Reading a nanobody interface on a nucleotidyltransferase domain

The most distinctive residue of this site was a helical phenylalanine, met by several aromatic side chains of the starting nanobody. Acidic residues lay nearby. The target was a polymerase beta nucleotidyltransferase domain-containing protein from the Terrabacteria group.

Target sequence: MKNIETIALEVINEYPIKRAAFFGSAARGDMTATSDIDMLVEFLPDTRGILFFSLQIDLEEAFNRTVDLITFDALQHEAKEQFKKNVRQDVRIIYEREN

Starting nanobody: QVQLQESGGGLVQPGGSLRLSCAASGRVSSIYQASWFRQAPGKEREFVAVANWKLGYTFYADSVQGRFTVSRDDAKNTVYLQMNSLKPEDTAVYYCAIKLVGIDSPGYWYWGQGTQVTVSA

Predicted starting complex, target first:
Amino acid sequence: MKNIETIALEVINEYPIKRAAFFGSAARGDMTATSDIDMLVEFLPDTRGILFFSLQIDLEEAFNRTVDLITFDALQHEAKEQFKKNVRQDVRIIYEREN
Amino acid sequence: QVQLQESGGGLVQPGGSLRLSCAASGRVSSIYQASWFRQAPGKEREFVAVANWKLGYTFYADSVQGRFTVSRDDAKNTVYLQMNSLKPEDTAVYYCAIKLVGIDSPGYWYWGQGTQVTVSA
């Protein structure tokens, strides 16, 4: 039986991802059987935007759960301040590409 | 049980504007995420925009940033793509895809059948 980190990394490794994180209950380790999986990602530069959609689908298939996916840039520049604050309390980096 | 219909496409001159609609019908719950894609003949489908109202973000392909805007009318279960300053390169069939709150299996997206946008003199 695989944990959620292992499942996520198997999918992420097929994508041009610079870094990825959980937030919310996935980051805290207190998910329920029905919890959505909350994730942040950063793509490498010059990445085609359709890959965000493909990544979300593949993650949801791998987890068999809804994945709430947002980019680090969108969080910083587009999300409302209360949401940013809530996310930042519980972020756990699970992947970061080496040089 | 859920159907999407895009509309609002048409022929427009360069520099013009169009608003595309993506209306959901059937056993519809709230739309919390919507994506727009486009495909020109003989080319791969490309991403245009995504909006997520649960998380409160929107982002766009570089080629349309600053010209296109996604919005939602909750009462009508409809998502919009406002397209301004249109260029011949925007010519394509435009598709919407949506996610609904709590209706179906994870990973399930509802797709429309597309609406043609043609930008030419």

Nothing was measured in a laboratory: every structure and every outcome was computed. Numbering runs sequentially along each chain and follows no antibody scheme. All replacements were in the binder, and each variant was built on, and compared with, the best design so far.

1. T58S removed a methyl group from a CDR2 residue that grazed the target's E78. The predicted verdict was a gain, and T58S was kept. Serine grazed E78 just as threonine had, so the contacts did not explain the improvement.

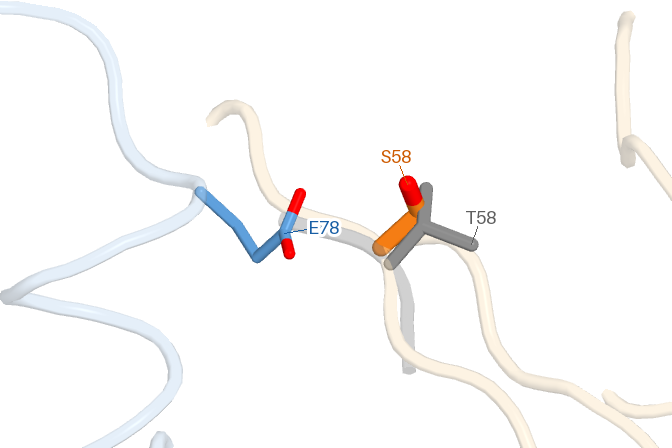
T58S beside target E78, with the old side chain gray, the new one orange and target residues blue. These views use one predicted model apiece and draw its polar contacts as dashes; the text follows the consensus of the predictions, so the two can differ.

2. L55F, K99N and G107Y came together. In CDR2, L55 had rested against target D68, I70 and F83; in CDR3, K99 had formed a salt bridge with target E60, which also hydrogen-bonded to the G107 backbone. The computed call was that binding fell sharply. No reliable pose emerged, and no single replacement could be blamed.

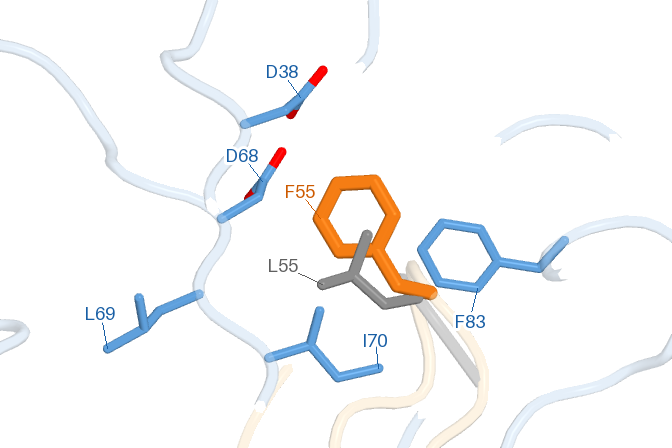
L55F overlaid on the earlier pose, near target D68, I70 and F83.

3. Y32R put a positive charge in CDR1, where tyrosine had brushed target E60 and T66. With this replacement, predicted binding got worse. Arginine formed salt bridges with target D36 and D68 and lay against T66, but the G107 backbone lost its bond to E60. The binder's K54 already paired with those aspartates, so a second cation may have added little.

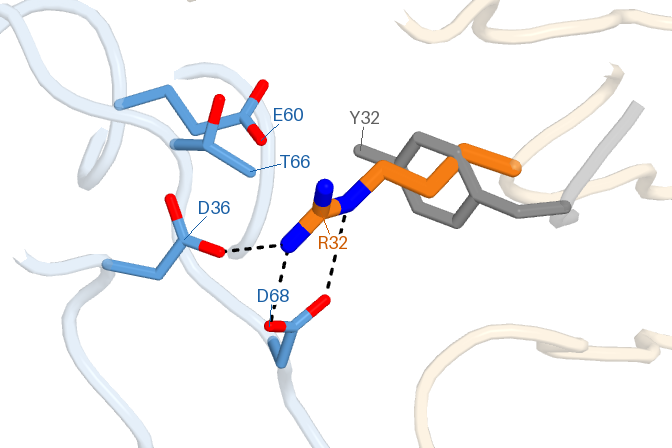
Y32R with target D36, E60, T66 and D68.

4. F59R replaced a CDR2 ring that lay on target F52, while D104E lengthened a CDR3 side chain with no lasting contact. For this variant, expected binding strength shrank greatly, and the binder could not be placed with confidence. A charge may have suited that hydrophobic spot poorly, though F59R was not tested alone.

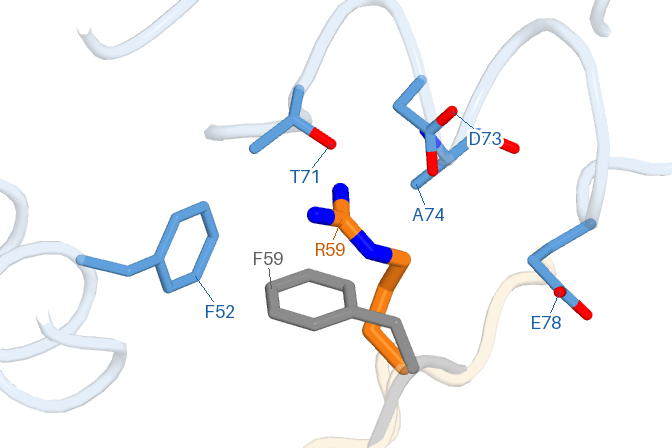
F59R overlaid on the earlier pose, near target F52, A74 and E78.

5. Y32R and L55F were combined with S105G. Y32 had skimmed target E60 and T66, L55 had touched D68, I70 and F83, and S105 had no steady partner. Carrying these, the nanobody was predicted to be a weaker binder than the best design so far. R32 again paired with the aspartates and F55 additionally reached target F23, but the binder's Y57 stopped packing against target L69. The larger ring may have disturbed its neighbor.

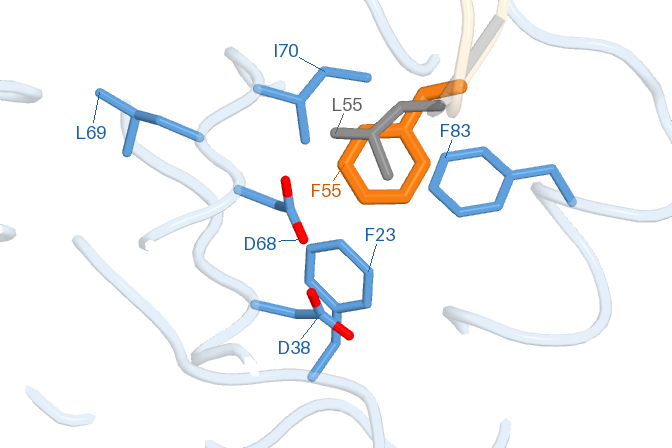
L55F among target F23, D68, L69, I70 and F83.

6. Y32F, Q33E and L55F altered the light contact with target E60 and T66, a hydrogen bond to Q56, and the packing at D68, I70 and F83, respectively. The computed verdict was a heavy loss, with no trustworthy pose. Glutamate brought negative charge toward an acidic surface, a plausible liability that this combination could not isolate.

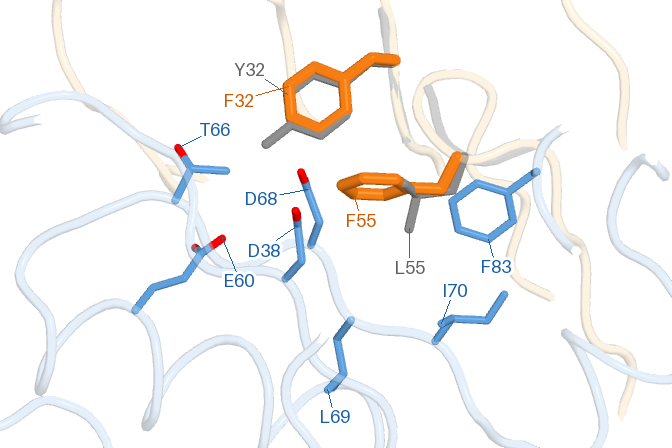
L55F and Y32F overlaid on the earlier pose, near target E60, T66, D68, I70 and F83.

7. K54R exchanged the CDR2 lysine that bridged target D36 and D68 for another cation. The call was that predicted binding dropped steeply. No dependable pose was found. Charge alone was evidently insufficient in this background, perhaps because the broad guanidinium group needed a different geometry.

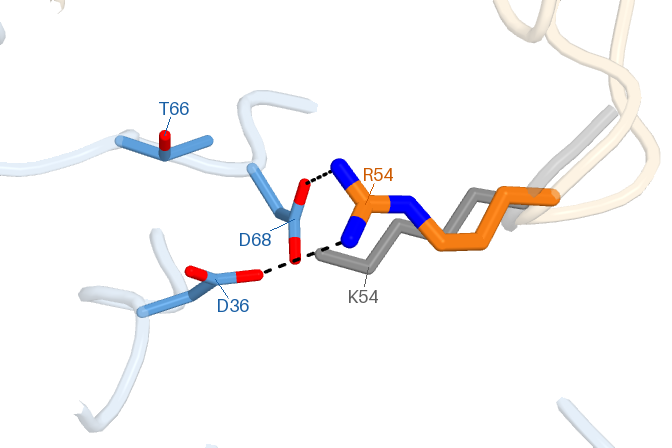
K54R near target D36, T66 and D68.

8. Y32R and K54R were joined by F59T. Y32 had grazed target E60 and T66, K54 had bridged D36 and D68, and F59 had covered F52. When it came to this combination, modelled binding got better, and all three were carried forward. R32 took over the salt bridges, R54 lay against D68, and T59 brushed A74 and E78. The binder's S35 gained contact with target F53, N52 a hydrogen bond to D68, and L55 contact with F23, while Y57 lost its packing on L69. Each arginine had hurt alone, so the benefit apparently depended on context, possibly a small shift that the shorter T59 allowed.

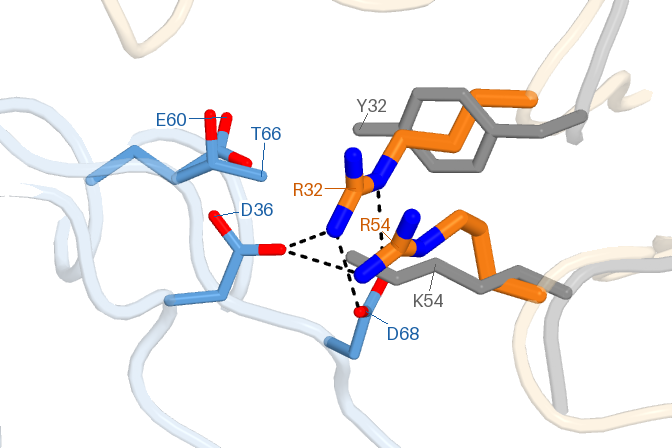
K54R and Y32R with target D36, E60, T66 and D68.

9. N52Q lengthened the side chain hydrogen-bonded to target D68, and K99L removed the charge paired with E60. For this variant, predicted binding strength persisted at about the same level, and neither replacement was kept. Q52 still bonded to D68, L99 skimmed E60 and T66, and the G107 backbone gained a bond to T66, although R32 and S35 lost packing contacts. The K99 salt bridge therefore seemed dispensable.

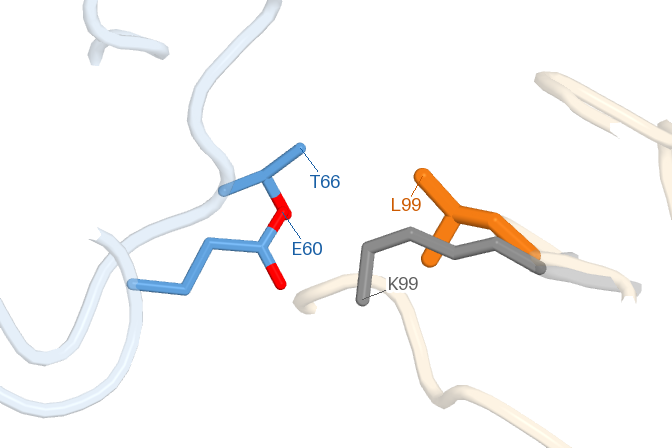
K99L beside target E60 and T66.

10. R32W, G56K and G107R replaced the arginine bridging target D36 and D68, a glycine grazing E78 and A79, and the glycine whose backbone bonded to E60. Carrying them, the nanobody was expected to bind far more weakly. It had no convincing pose. Either the lost charge or the bulk added at the glycines could have been responsible.

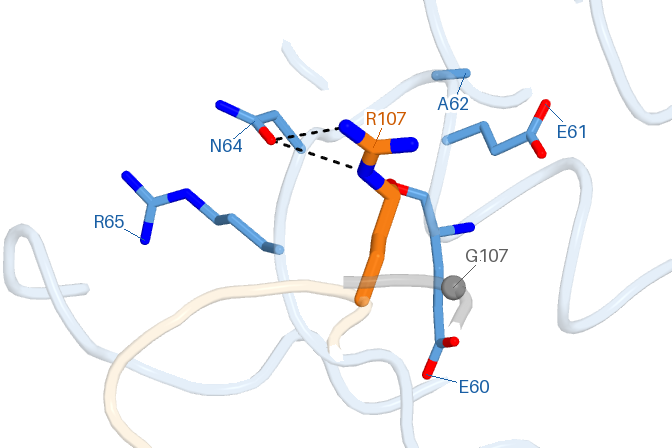
G107R near target E60, E61, N64 and R65.

11. N52L, G56M and S58G all lay in CDR2, where N52 had bonded to target D68, G56 had brushed E78 and A79, and S58 had brushed E78. The predicted verdict was a large loss. L52 only grazed L69 and I70, M56 grazed K80, and G58 had no steady contact. Y57 gained contact with target A74 but lost its hydrogen bond to the L69 backbone, and the binder's A97 left F53. Leucine cannot donate a hydrogen bond, and the missing polar anchors probably mattered.

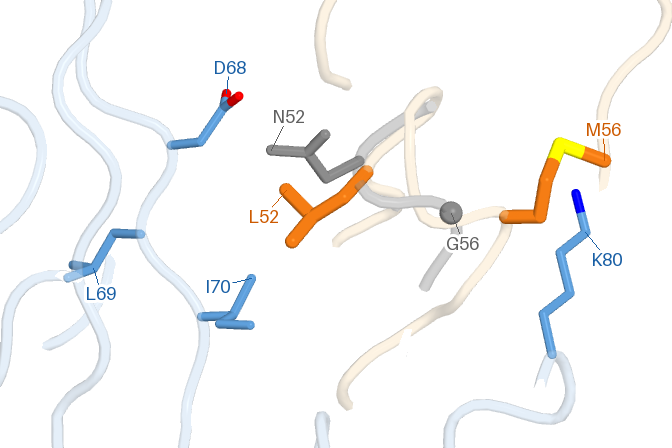
N52L and G56M with target D68, L69, I70 and K80.

12. L55M and Y57E changed the leucine nestled against target F23, D68, I70 and F83, and the tyrosine that touched I70 and bonded to the L69 backbone. The computed call was that binding went far down. M55 no longer reached I70; E57 touched it but lacked the backbone bond and sat close to target E78. Repulsion between the glutamates likely compounded the lost contacts.

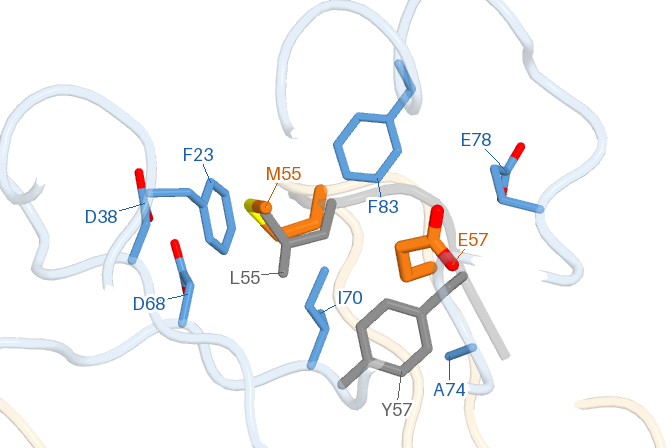
L55M and Y57E with target F23, D68, I70, E78 and F83.

13. L55K and Y57R put positive charges at the same positions, which had held the patch around target I70 and the L69 backbone. Here predicted binding got much worse, and no pose was credible. Despite the nearby acids, this largely hydrophobic patch probably accommodated charges of either sign poorly.

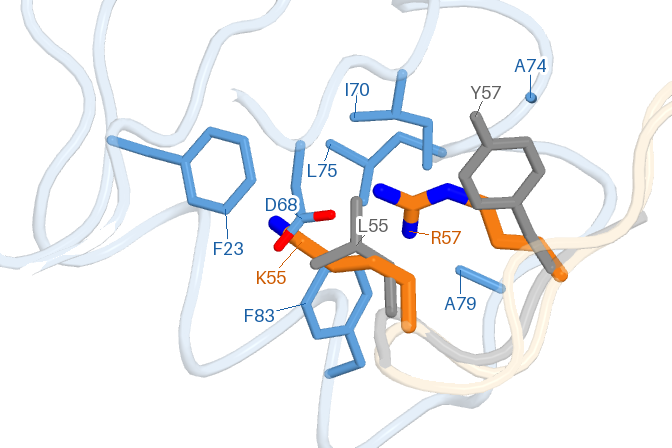
Y57R and L55K overlaid on the earlier pose, near target F23, D68, I70 and F83.

14. S105G and Y108V trimmed CDR3 residues that had no steady target contact. For this variant, modelled binding strength grew, and both were retained. Neither new residue engaged the target, but the binder's W109 gained contact with target Q56, while S35 lost F53. The effect was presumably indirect, through loop shape.

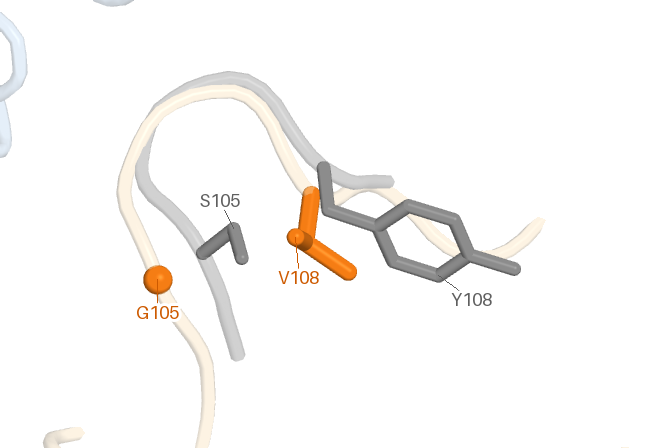
S105G and Y108V, with no target residue close enough to draw.

15. I103P placed proline at another CDR3 position without a steady partner. Carrying it, the nanobody was computed to be a weaker binder. P103 also made no lasting contact. K99 gained a bond to the target's V67 backbone but lost packing on E60, G107 lost its bond to E60, and T59 its packing on A74. Proline's restricted backbone may have reshaped the loop.

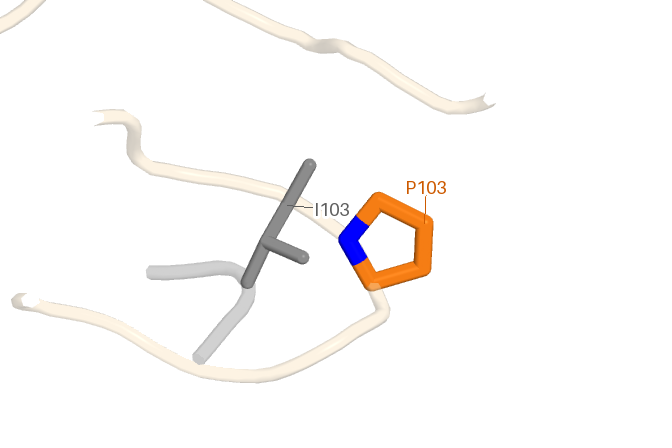
I103P, with the old binder overlaid on the new pose and no target residue close enough to draw.

16. L55F, now alone, enlarged the leucine lying against target F23, D68, I70 and F83. The predicted verdict was a severe loss, without a reliable pose. Every variant containing this replacement had fared worse, suggesting that the patch suited a branched aliphatic side chain better than a rigid ring.

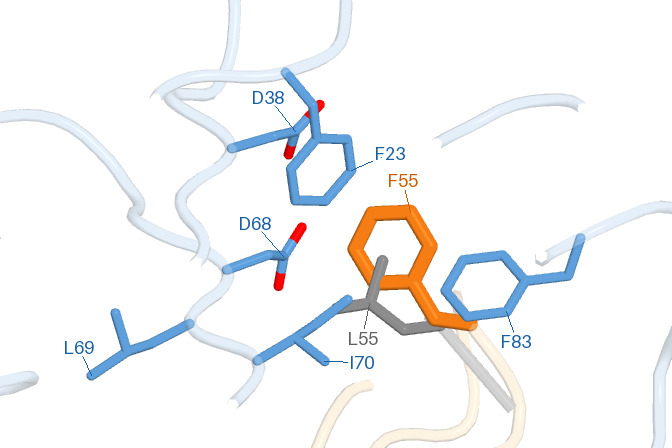
L55F among target F23, D68, I70 and F83.

17. L55P, Y57P and T59S altered the CDR2 residues touching the target's F23 and F83 patch, its L69 backbone and I70, and its A74, respectively. The call was that expected binding fell sharply. No convincing placement remained. The prolines removed contacting side chains and probably distorted the loop too.

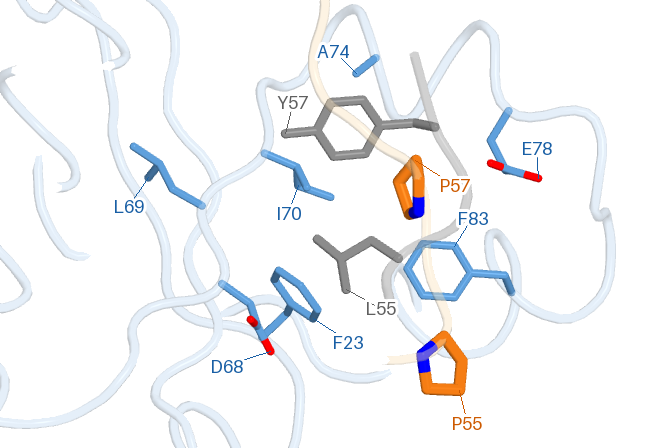
Y57P and L55P near target F23, L69, I70, A74 and F83.

18. K99L, L100I and W109H lay in CDR3. K99 had bridged target E60 and touched T66, L100 had no steady contact, and W109 had lain against F53, Q56 and I57 while hydrogen-bonding to E60. With this set, predicted binding got better, and all three were kept. H109 preserved the F53, I57 and E60 contacts with a smaller ring, while L99 grazed Q56, E60 and T66. S35 regained F53, R32 left T66, and the G107 backbone switched its bond from E60 to T66. The loop may have settled more comfortably, but no replacement could take sole credit.

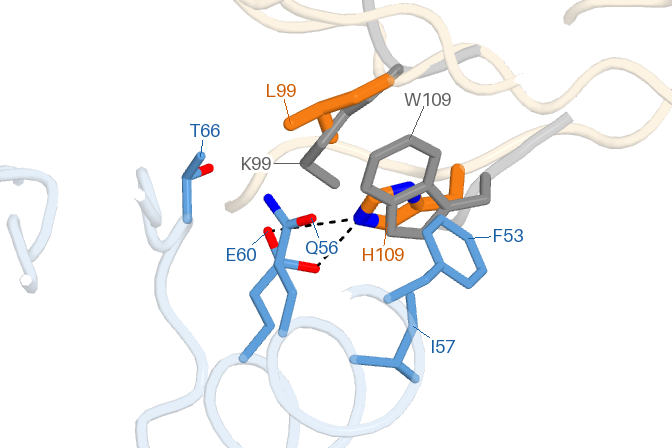
W109H and K99L with target F53, Q56, I57, E60 and T66.

That last variant was the best overall, predicted to bind far better than the start and with a confidently modelled interface. It carried Y32R, K54R, T58S, F59T, K99L, L100I, S105G, Y108V and W109H.

Final nanobody: QVQLQESGGGLVQPGGSLRLSCAASGRVSSIRQASWFRQAPGKEREFVAVANWRLGYSTYADSVQGRFTVSRDDAKNTVYLQMNSLKPEDTAVYYCAILIVGIDGPGVHYWGQGTQVTVSA

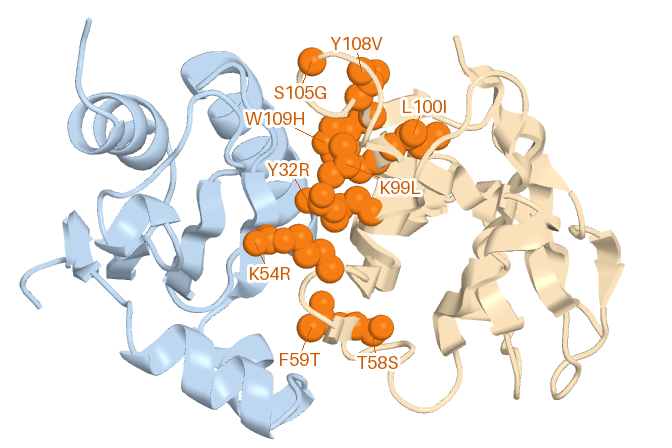
The final complex, with the target pale blue, the binder pale orange and side chains that differ from the start as orange spheres.

The predictions favored a binder that covered the target's helical I50 and F53 with hydrophobic side chains. Binder F37, F47 and W111 did this from the start and were never varied, while position 109 needed, it seemed, only a ring able to touch F53 and I57 and bond to E60. At the target's acidic D36, D38 and D68, the predictions favored R32 and R54, which helped only when introduced together with T59, and an amide at binder position 52. Beside these, they favored L55 against target F23, I70 and F83, and Y57 bonded to the L69 backbone. A cation at binder position 99 appeared optional. They disfavored phenylalanine at 55, proline at 103, and combinations that put charges or prolines at 55 and 57 or bulk at glycines 56 and 107.